Side-chain recognition in a nanobody bound to a RING-type domain

The surface covered by this nanobody consisted of a short helical stretch and neighbouring loops on a RING-type domain-containing protein from Acidobacteriota. All structures and binding effects described here were computational predictions, and none was measured in a laboratory.

Target sequence: MRNTRTTRRPLLREREKQRQRTQLTGPRIRCPLCEWRPSAEDLWGCLCGHAWHTFDTGGICPSCLHQWKVTQCHSCNGWPAHSDWYEY

Starting nanobody sequence: QVQLQESGGGLVQAGGSLRLSCKASGITSSISVTTWYRQAPGKERELVALILSDGTARTVDSVKGRFTISRDNVQNTVYLEMNNLKPEDTAVYYCNAIGSFGLPEYWGQGTQVTVSS

Predicted starting complex, target first:
Amino acid sequence: MRNTRTTRRPLLREREKQRQRTQLTGPRIRCPLCEWRPSAEDLWGCLCGHAWHTFDTGGICPSCLHQWKVTQCHSCNGWPAHSDWYEY
Amino acid sequence: QVQLQESGGGLVQAGGSLRLSCKASGITSSISVTTWYRQAPGKERELVALILSDGTARTVDSVKGRFTISRDNVQNTVYLEMNNLKPEDTAVYYCNAIGSFGLPEYWGQGTQVTVSS
Repeated sequence: MRNTRTTRRPLLREREKQRQRTQLTGPRIRCPLCEWRPSAEDLWGCLCGHAWHTFDTGGICPSCLHQWKVTQCHSCNGWPAHSDWYEY
Repeated sequence: QVQLQESGGGLVQAGGSLRLSCKASGITSSISVTTWYRQAPGKERELVALILSDGTARTVDSVKGRFTISRDNVQNTVYLEMNNLKPEDTAVYYCNAIGSFGLPEYWGQGTQVTVSS
């Protein structure tokens, strides 16, 4: 499920800098099916209507507290398991 | 890396109150969400409340109105204020932290809360 609100976040430049720093010290985040890598501005939508960056919460929607076990890839449209996105 | 230490648990009578603390140390500026879970004997671990780095706080329906999650950014401590406690709130309470963009998940060791009838 994808939300088109990616351009709403102020200070996207600082958030992208943080994403880049984080990837130097943590797991690589990419689609396990096609290797697409989310940007800092990407958002995922929940069935409750809330949109957020799912990798900031480990897949938990912060509005309704639903744990998403699968995460849609915005490039290949697959729904691989959320846990498979983390490459160590 | 981040270390989490829970405190504030104990034995309390039904109707009483406790405040749990989750103190974070290490590289805490990367934390995106802090979450309280609980696990009663023989039960699965369940989410109780979470707080985002921007201050957004949520609690599950079963504790809504009784539990409040908050954060002190100076002390790097997240609190779970538990009021009107019931025997069914008896559990080990765990603090969890996740950083932005998939930083490793961190867990505390847990603190026991026991509510006597």

Residues are numbered sequentially along each chain, not by an antibody convention. In the starting model, the binder's CDR1 and CDR3 loops met the target helix at F55, D56 and T57, while CDR2 and nearby framework residues covered a largely nonpolar loop patch formed by target I60, P62 and L65. Every swap was made in the binder, and each variant was compared with the parent sequence, meaning the best design up to that point.

1. With F101Q introduced, the predicted affinity fell sharply. F101, in CDR3, had rested against target R15, Q18, R19, T22, A40 and H53, while its backbone formed hydrogen bonds with F55 and D56. The variant could not be placed reliably on the target. Glutamine probably made a poor substitute because it brought a polar amide, which needs hydrogen-bond partners, to a site occupied by a nonpolar ring.

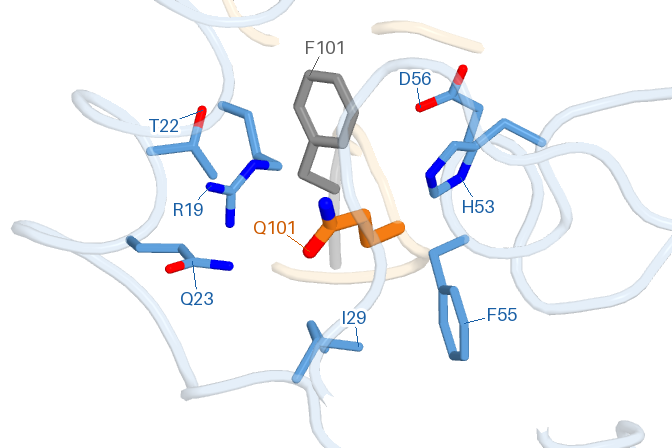
F101Q laid onto the parent's pose near target R19, T22, H53, F55 and D56, with the old side chain gray, the new one orange and target residues blue. Dashes in these pictures mark polar contacts in a single prediction; the text follows the consensus of the predictions, so the two can differ.

2. In a word, the prediction for F101L + L103R, both in CDR3, was neutral. Leucine at 101 kept the contacts with target A40 and H53 and the backbone bond to D56, but lost the rest. L103 had only grazed target G26 and P27, and arginine likewise grazed T25, while binder P104 came to lie against T25 and G26. Gains may have offset losses, but the ring at 101 appeared dispensable. The parent sequence was retained.

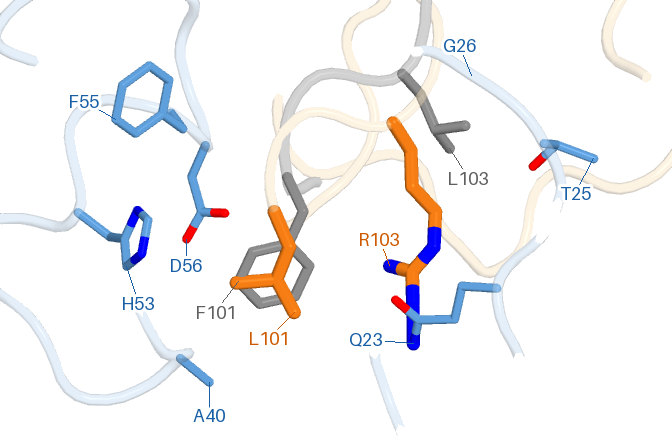
F101L + L103R beside target T25, G26, A40, H53 and D56.

3. The swaps S32Y + F101W had a strongly unfavorable effect on predicted binding. S32, in CDR1, had sat against target D56 and hydrogen-bonded to its backbone. Both positions grew bulkier, and no dependable binding mode emerged. Crowding near the target helix was plausible, though neither swap could be blamed separately.

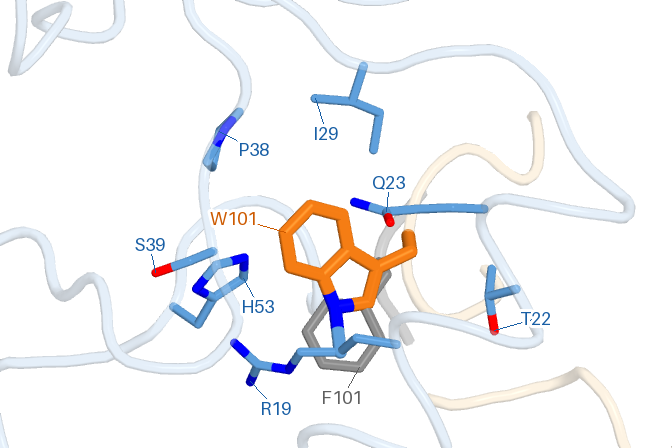
F101W, from S32Y + F101W, near target R19, T22, I29 and H53.

4. Computationally, the binder carrying R58K + F101W bound less well than the parent sequence. R58, in CDR2, had hydrogen-bonded to the backbone of target P62 and lain along L65. Lysine preserved the charge but lacked arginine's reach and flat hydrogen-bonding group. The placement of the variant was uncertain, and the loss could have come from either swap.

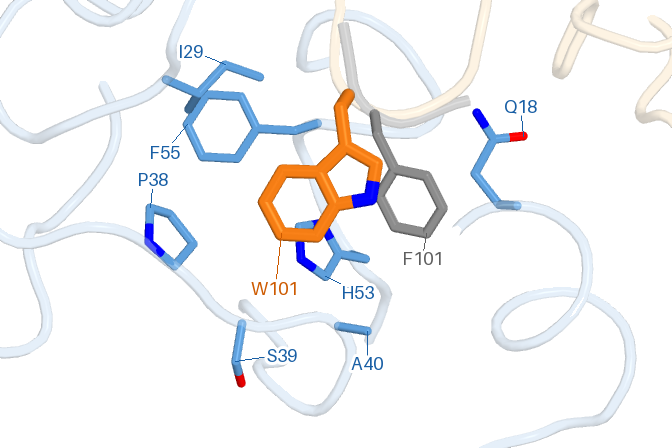
F101W, from R58K + F101W, near target I29, A40, H53 and F55.

5. With R58Y + F101S in place, the modelled affinity dropped steeply. Tyrosine replaced the flexible side chain that had reached the backbone of target P62, and serine put a small polar group where the ring had met A40 and H53. Two separate parts of the interface changed at once, and the model settled on no trustworthy arrangement.

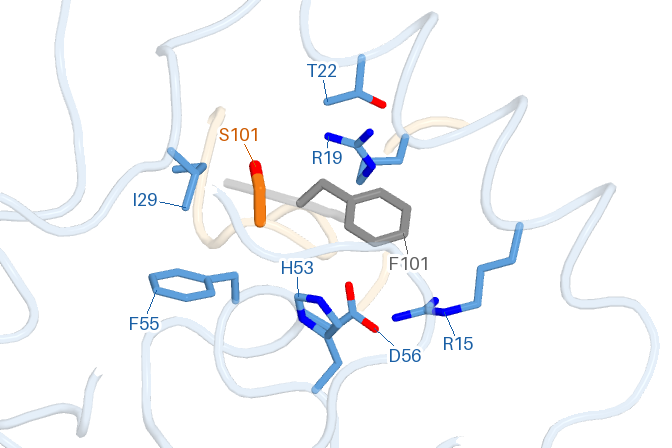
F101S, from R58Y + F101S, laid onto the parent's pose near target R19, H53, F55 and D56.

6. The computed verdict on I98T was much worse. I98, in CDR3, had shared target T57 with V33 of CDR1, and without it the binder found no convincing position. Threonine kept the branched shape but was shorter and more polar, which suggested that T57 was best covered by hydrocarbon.

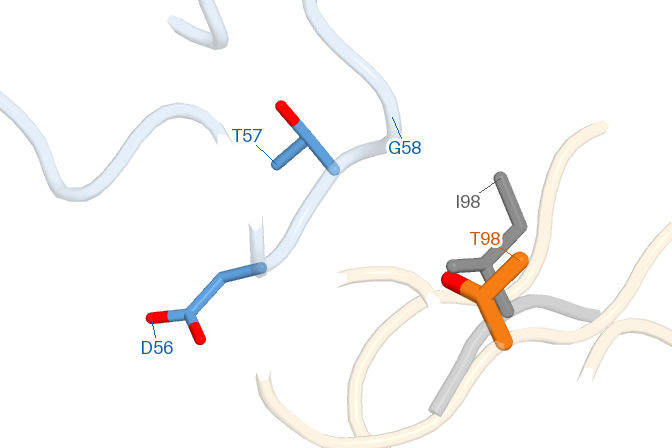
I98T beside target D56, T57 and G58.

7. For S32Y + P104N, the predicted effect was highly unfavorable, and the complex was poorly defined. P104, in CDR3, had made no steady contact with the target, although proline may have stiffened the loop. Tyrosine again displaced the serine bonded to the backbone of target D56. Its recurrence cast suspicion on S32Y without isolating it.

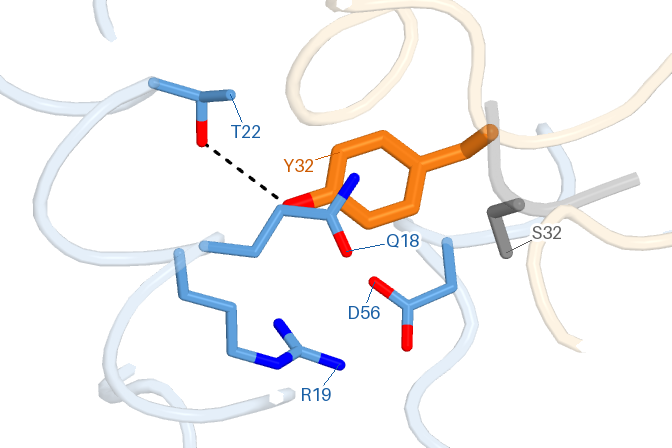
S32Y, from S32Y + P104N, near target Q18, R19, T22 and D56.

8. In the calculations, the binder carrying G102I bound far more weakly than the parent sequence and had no clear orientation. G102, in CDR3, had formed a backbone-to-backbone hydrogen bond with target F55. Glycine allows close approach and unusual backbone angles, and a branched side chain probably interfered with one or both.

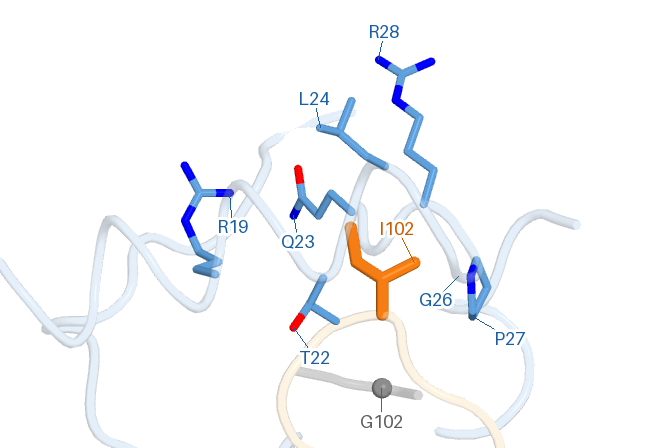
G102I laid onto the parent's pose near target T22, Q23, G26, P27 and R28.

9. With F101G introduced, the predicted affinity rose. Position 101 gave up all its side-chain contacts and its bond to target F55, keeping the backbone bond to D56. The binder shifted, L103 settled against target R28 and I29, and R58 gained a hydrogen bond to the backbone of S63. Glycine seemed to let the loop seat differently, which the glutamine, leucine, serine and tryptophan variants had not been seen to do to any advantage. This variant became the parent sequence.

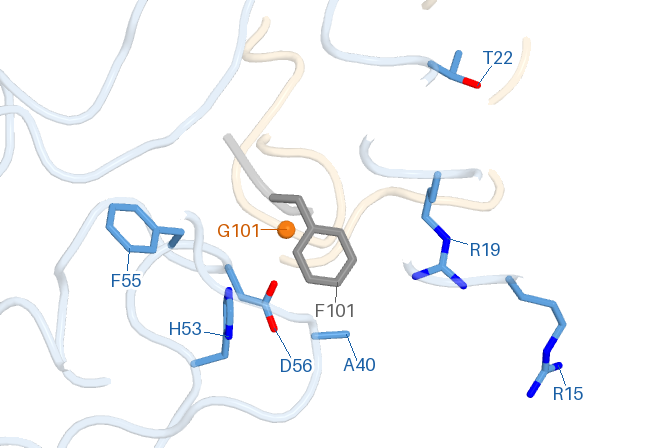
F101G near target R19, T22, H53, F55 and D56.

10. As modelled, S32Y + L52Y was decidedly worse. L52, in CDR2, had rested on target P62, and S32 still bonded to the backbone of D56. With large phenolic rings at both sites, the binder could not be docked with any certainty. Either ring may have been too large for these close contacts.

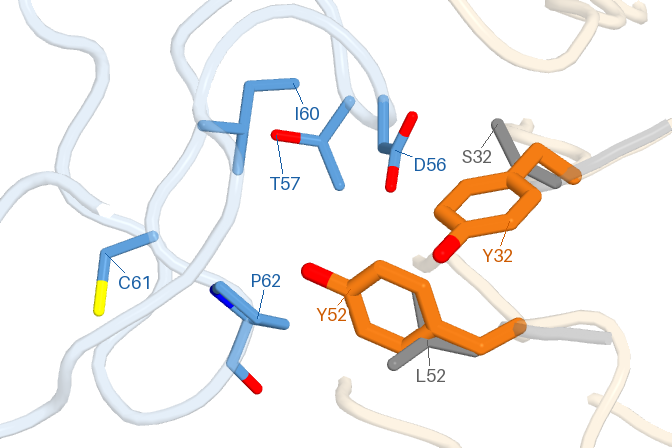
S32Y + L52Y laid onto the parent's pose near target D56, T57, I60 and P62.

11. The effect of L103F on computed binding was very unfavorable. In the shifted pose, L103 nestled among target P27, R28, I29 and Y86, whereas phenylalanine retained only P27. A rigid, flat ring apparently could not fit where branched leucine did. Arginine had been tolerated here in variant 2, but in a background where position 103 hardly reached the target.

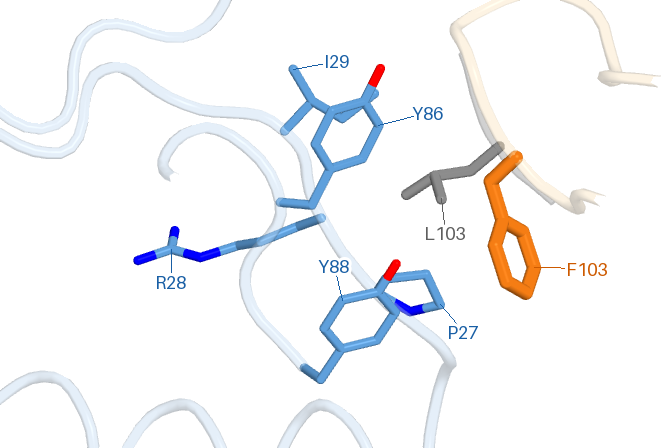
L103F beside target P27, R28, I29, Y86 and Y88.

12. Computationally, the binder carrying T59V + S100R bound better than the parent sequence. Position 59, in CDR2, only brushed target L65 before and after, as did position 100, in CDR3, with D56. Valine was less polar, and arginine placed a positive charge near an acidic residue, but no salt bridge appeared. The contacts did not explain the gain or apportion it. Both swaps were carried forward into the new parent sequence.

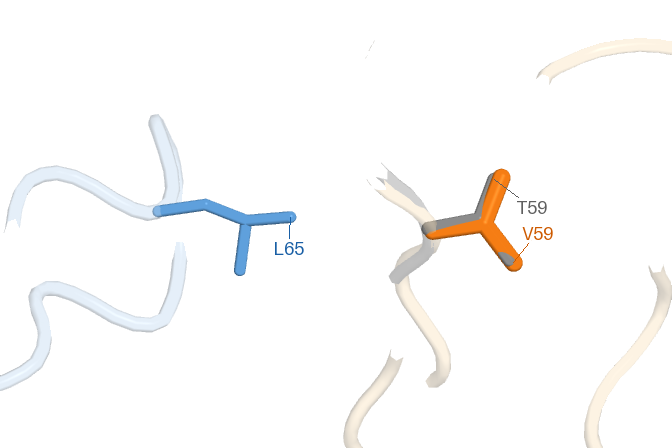
T59V, from T59V + S100R, beside target L65.

13. With S32T + L50T introduced, the expected affinity fell a long way, and the binding mode became uncertain. L50, in CDR2, had covered target I60 and L65, a nonpolar surface for which threonine was short and polar. At 32, threonine kept the hydroxyl but added a methyl group beside target D56. Either change could have been responsible.

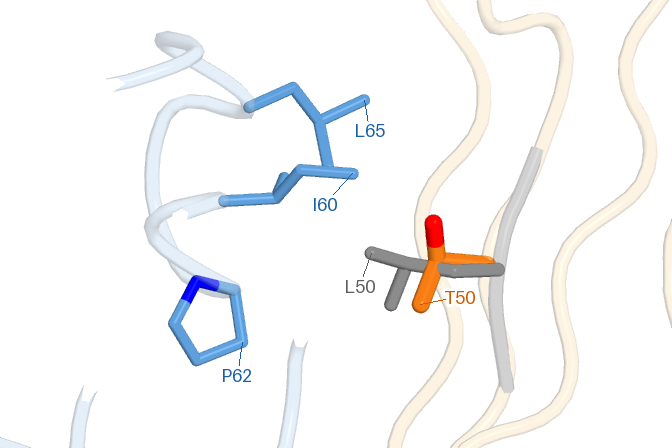
L50T, from S32T + L50T, laid onto the parent's pose near target I60, P62 and L65.

14. Summed up briefly, the prediction for L52S was far worse. Leucine had lain against the ring of target P62, and the serine variant lacked a well-defined position on the target. A small polar side chain probably left that nonpolar ring uncovered.

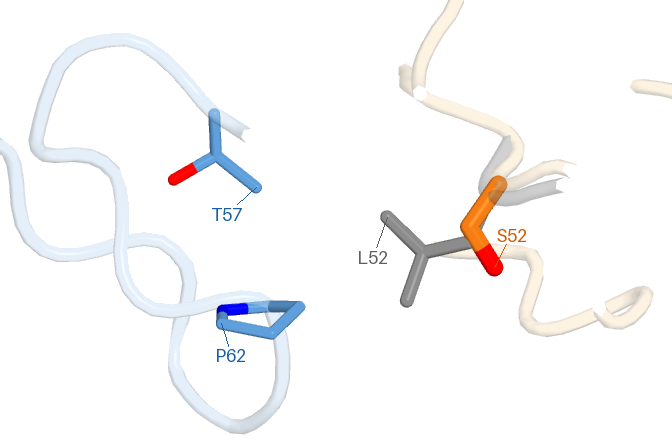
L52S laid onto the parent's pose near target T57 and P62.

15. L52F proved strongly unfavorable for modelled binding. Phenylalanine kept the contact with target P62 and also reached T57, so lost contacts did not account for the result. Taken with L52S, it suggested that the site needed leucine's size and shape as well as its nonpolar character.

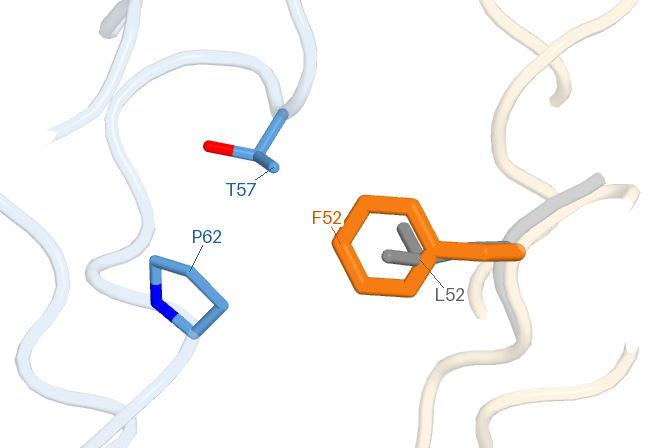
L52F near target T57 and P62, with the parent binder laid onto the variant's pose.

16. By computation, the binder carrying G102L bound much less favorably than the parent sequence. The backbone bond to target F55 disappeared, and leucine merely skimmed P27. As the binder shifted, G101 lost its bond to D56 and L103 left R28 and I29. R100 now lay against target D56 and formed a salt bridge with it, but this did not compensate. As with G102I, a bulky side chain seemed to unseat the loop.

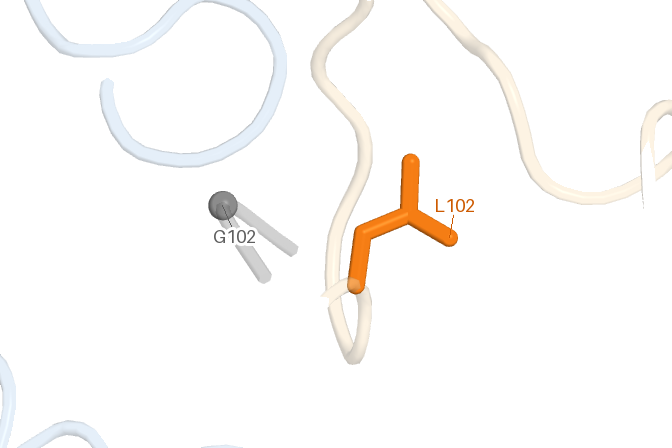
G102L, with the parent binder laid onto the variant's pose and no target residue close enough to be drawn.

17. With S32V + G102S introduced, the predicted affinity declined severely, and no reliable complex was obtained. Valine removed the hydroxyl beside target D56, while serine added a side chain to the glycine bonded to F55. Even a small group at 102 may have been too much, but the accompanying swap left that unproven.

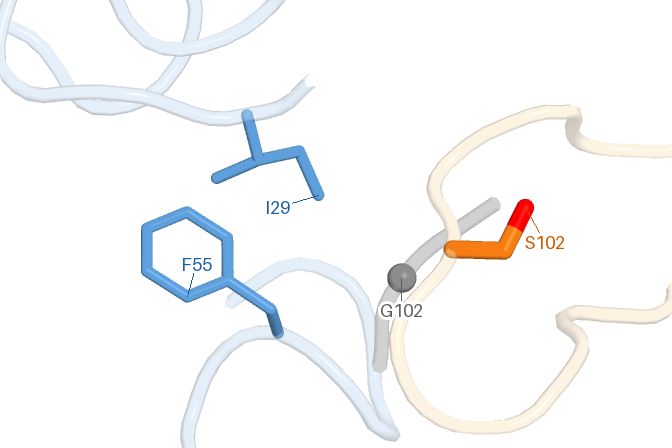
G102S, from S32V + G102S, laid onto the parent's pose near target I29 and F55.

18. The computed outcome for L52E + G101W was markedly worse. Glutamate still touched target P62, but put a charge beside a nonpolar ring. Tryptophan met target I29, S39 and H53, and its backbone bonded to F55 instead of D56, while L103 lost R28 and I29. The indole may have displaced L103 from I29, although the cost of each swap could not be separated.

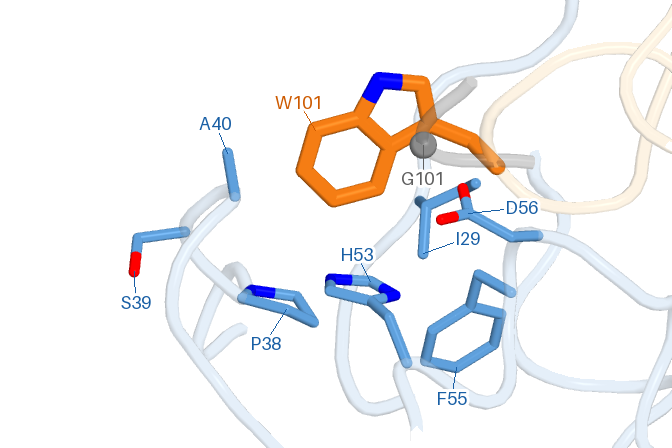
G101W, from L52E + G101W, near target I29, S39, H53, F55 and D56.

The best design overall was variant 12, which differed from the start by T59V + S100R + F101G. It was predicted to bind far better than the starting nanobody, and its interface was modelled with moderate confidence.

Final nanobody sequence: QVQLQESGGGLVQAGGSLRLSCKASGITSSISVTTWYRQAPGKERELVALILSDGTARVVDSVKGRFTISRDNVQNTVYLEMNNLKPEDTAVYYCNAIGRGGLPEYWGQGTQVTVSS

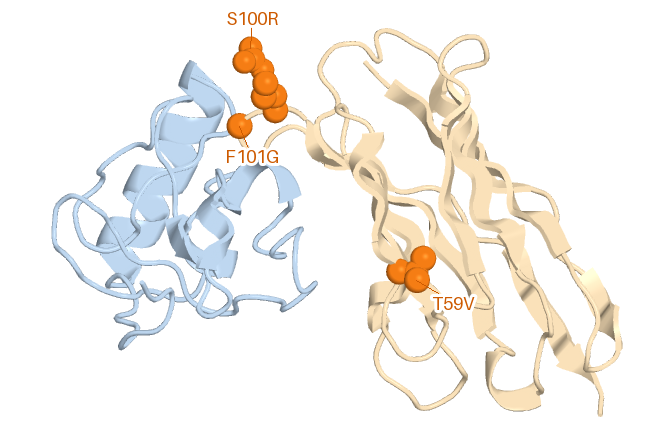
The whole final complex, with the target pale blue, the binder pale orange and the side chains that differ from the start shown as orange spheres.

For this target, the predictions favored a close backbone approach to the helix, flanked by aliphatic contacts. Glycines at binder positions 101 and 102 bonded to target D56 and F55, and leucine at 103 fitted against P27, R28, I29 and Y86. Serine at 32 bonded to the backbone of D56; every variant that replaced it fared much worse, though always with a second swap. Target T57 was covered by binder V33 and I98, and P62 by L52. Binder L47, L50 and V60 covered the I60 and L65 patch, with R58 reaching the backbone of P62. Valine at 59 and arginine at 100 were favored as a pair, for reasons that remained unclear.

The predictions argued against bulky side chains at 102, an aromatic ring at 52 or 103, and smaller polar residues at 52 or 98. At 101, no side chain tried did as well as glycine. Added contacts, even a salt bridge, brought no predicted benefit when CDR3 lost its seating against the target.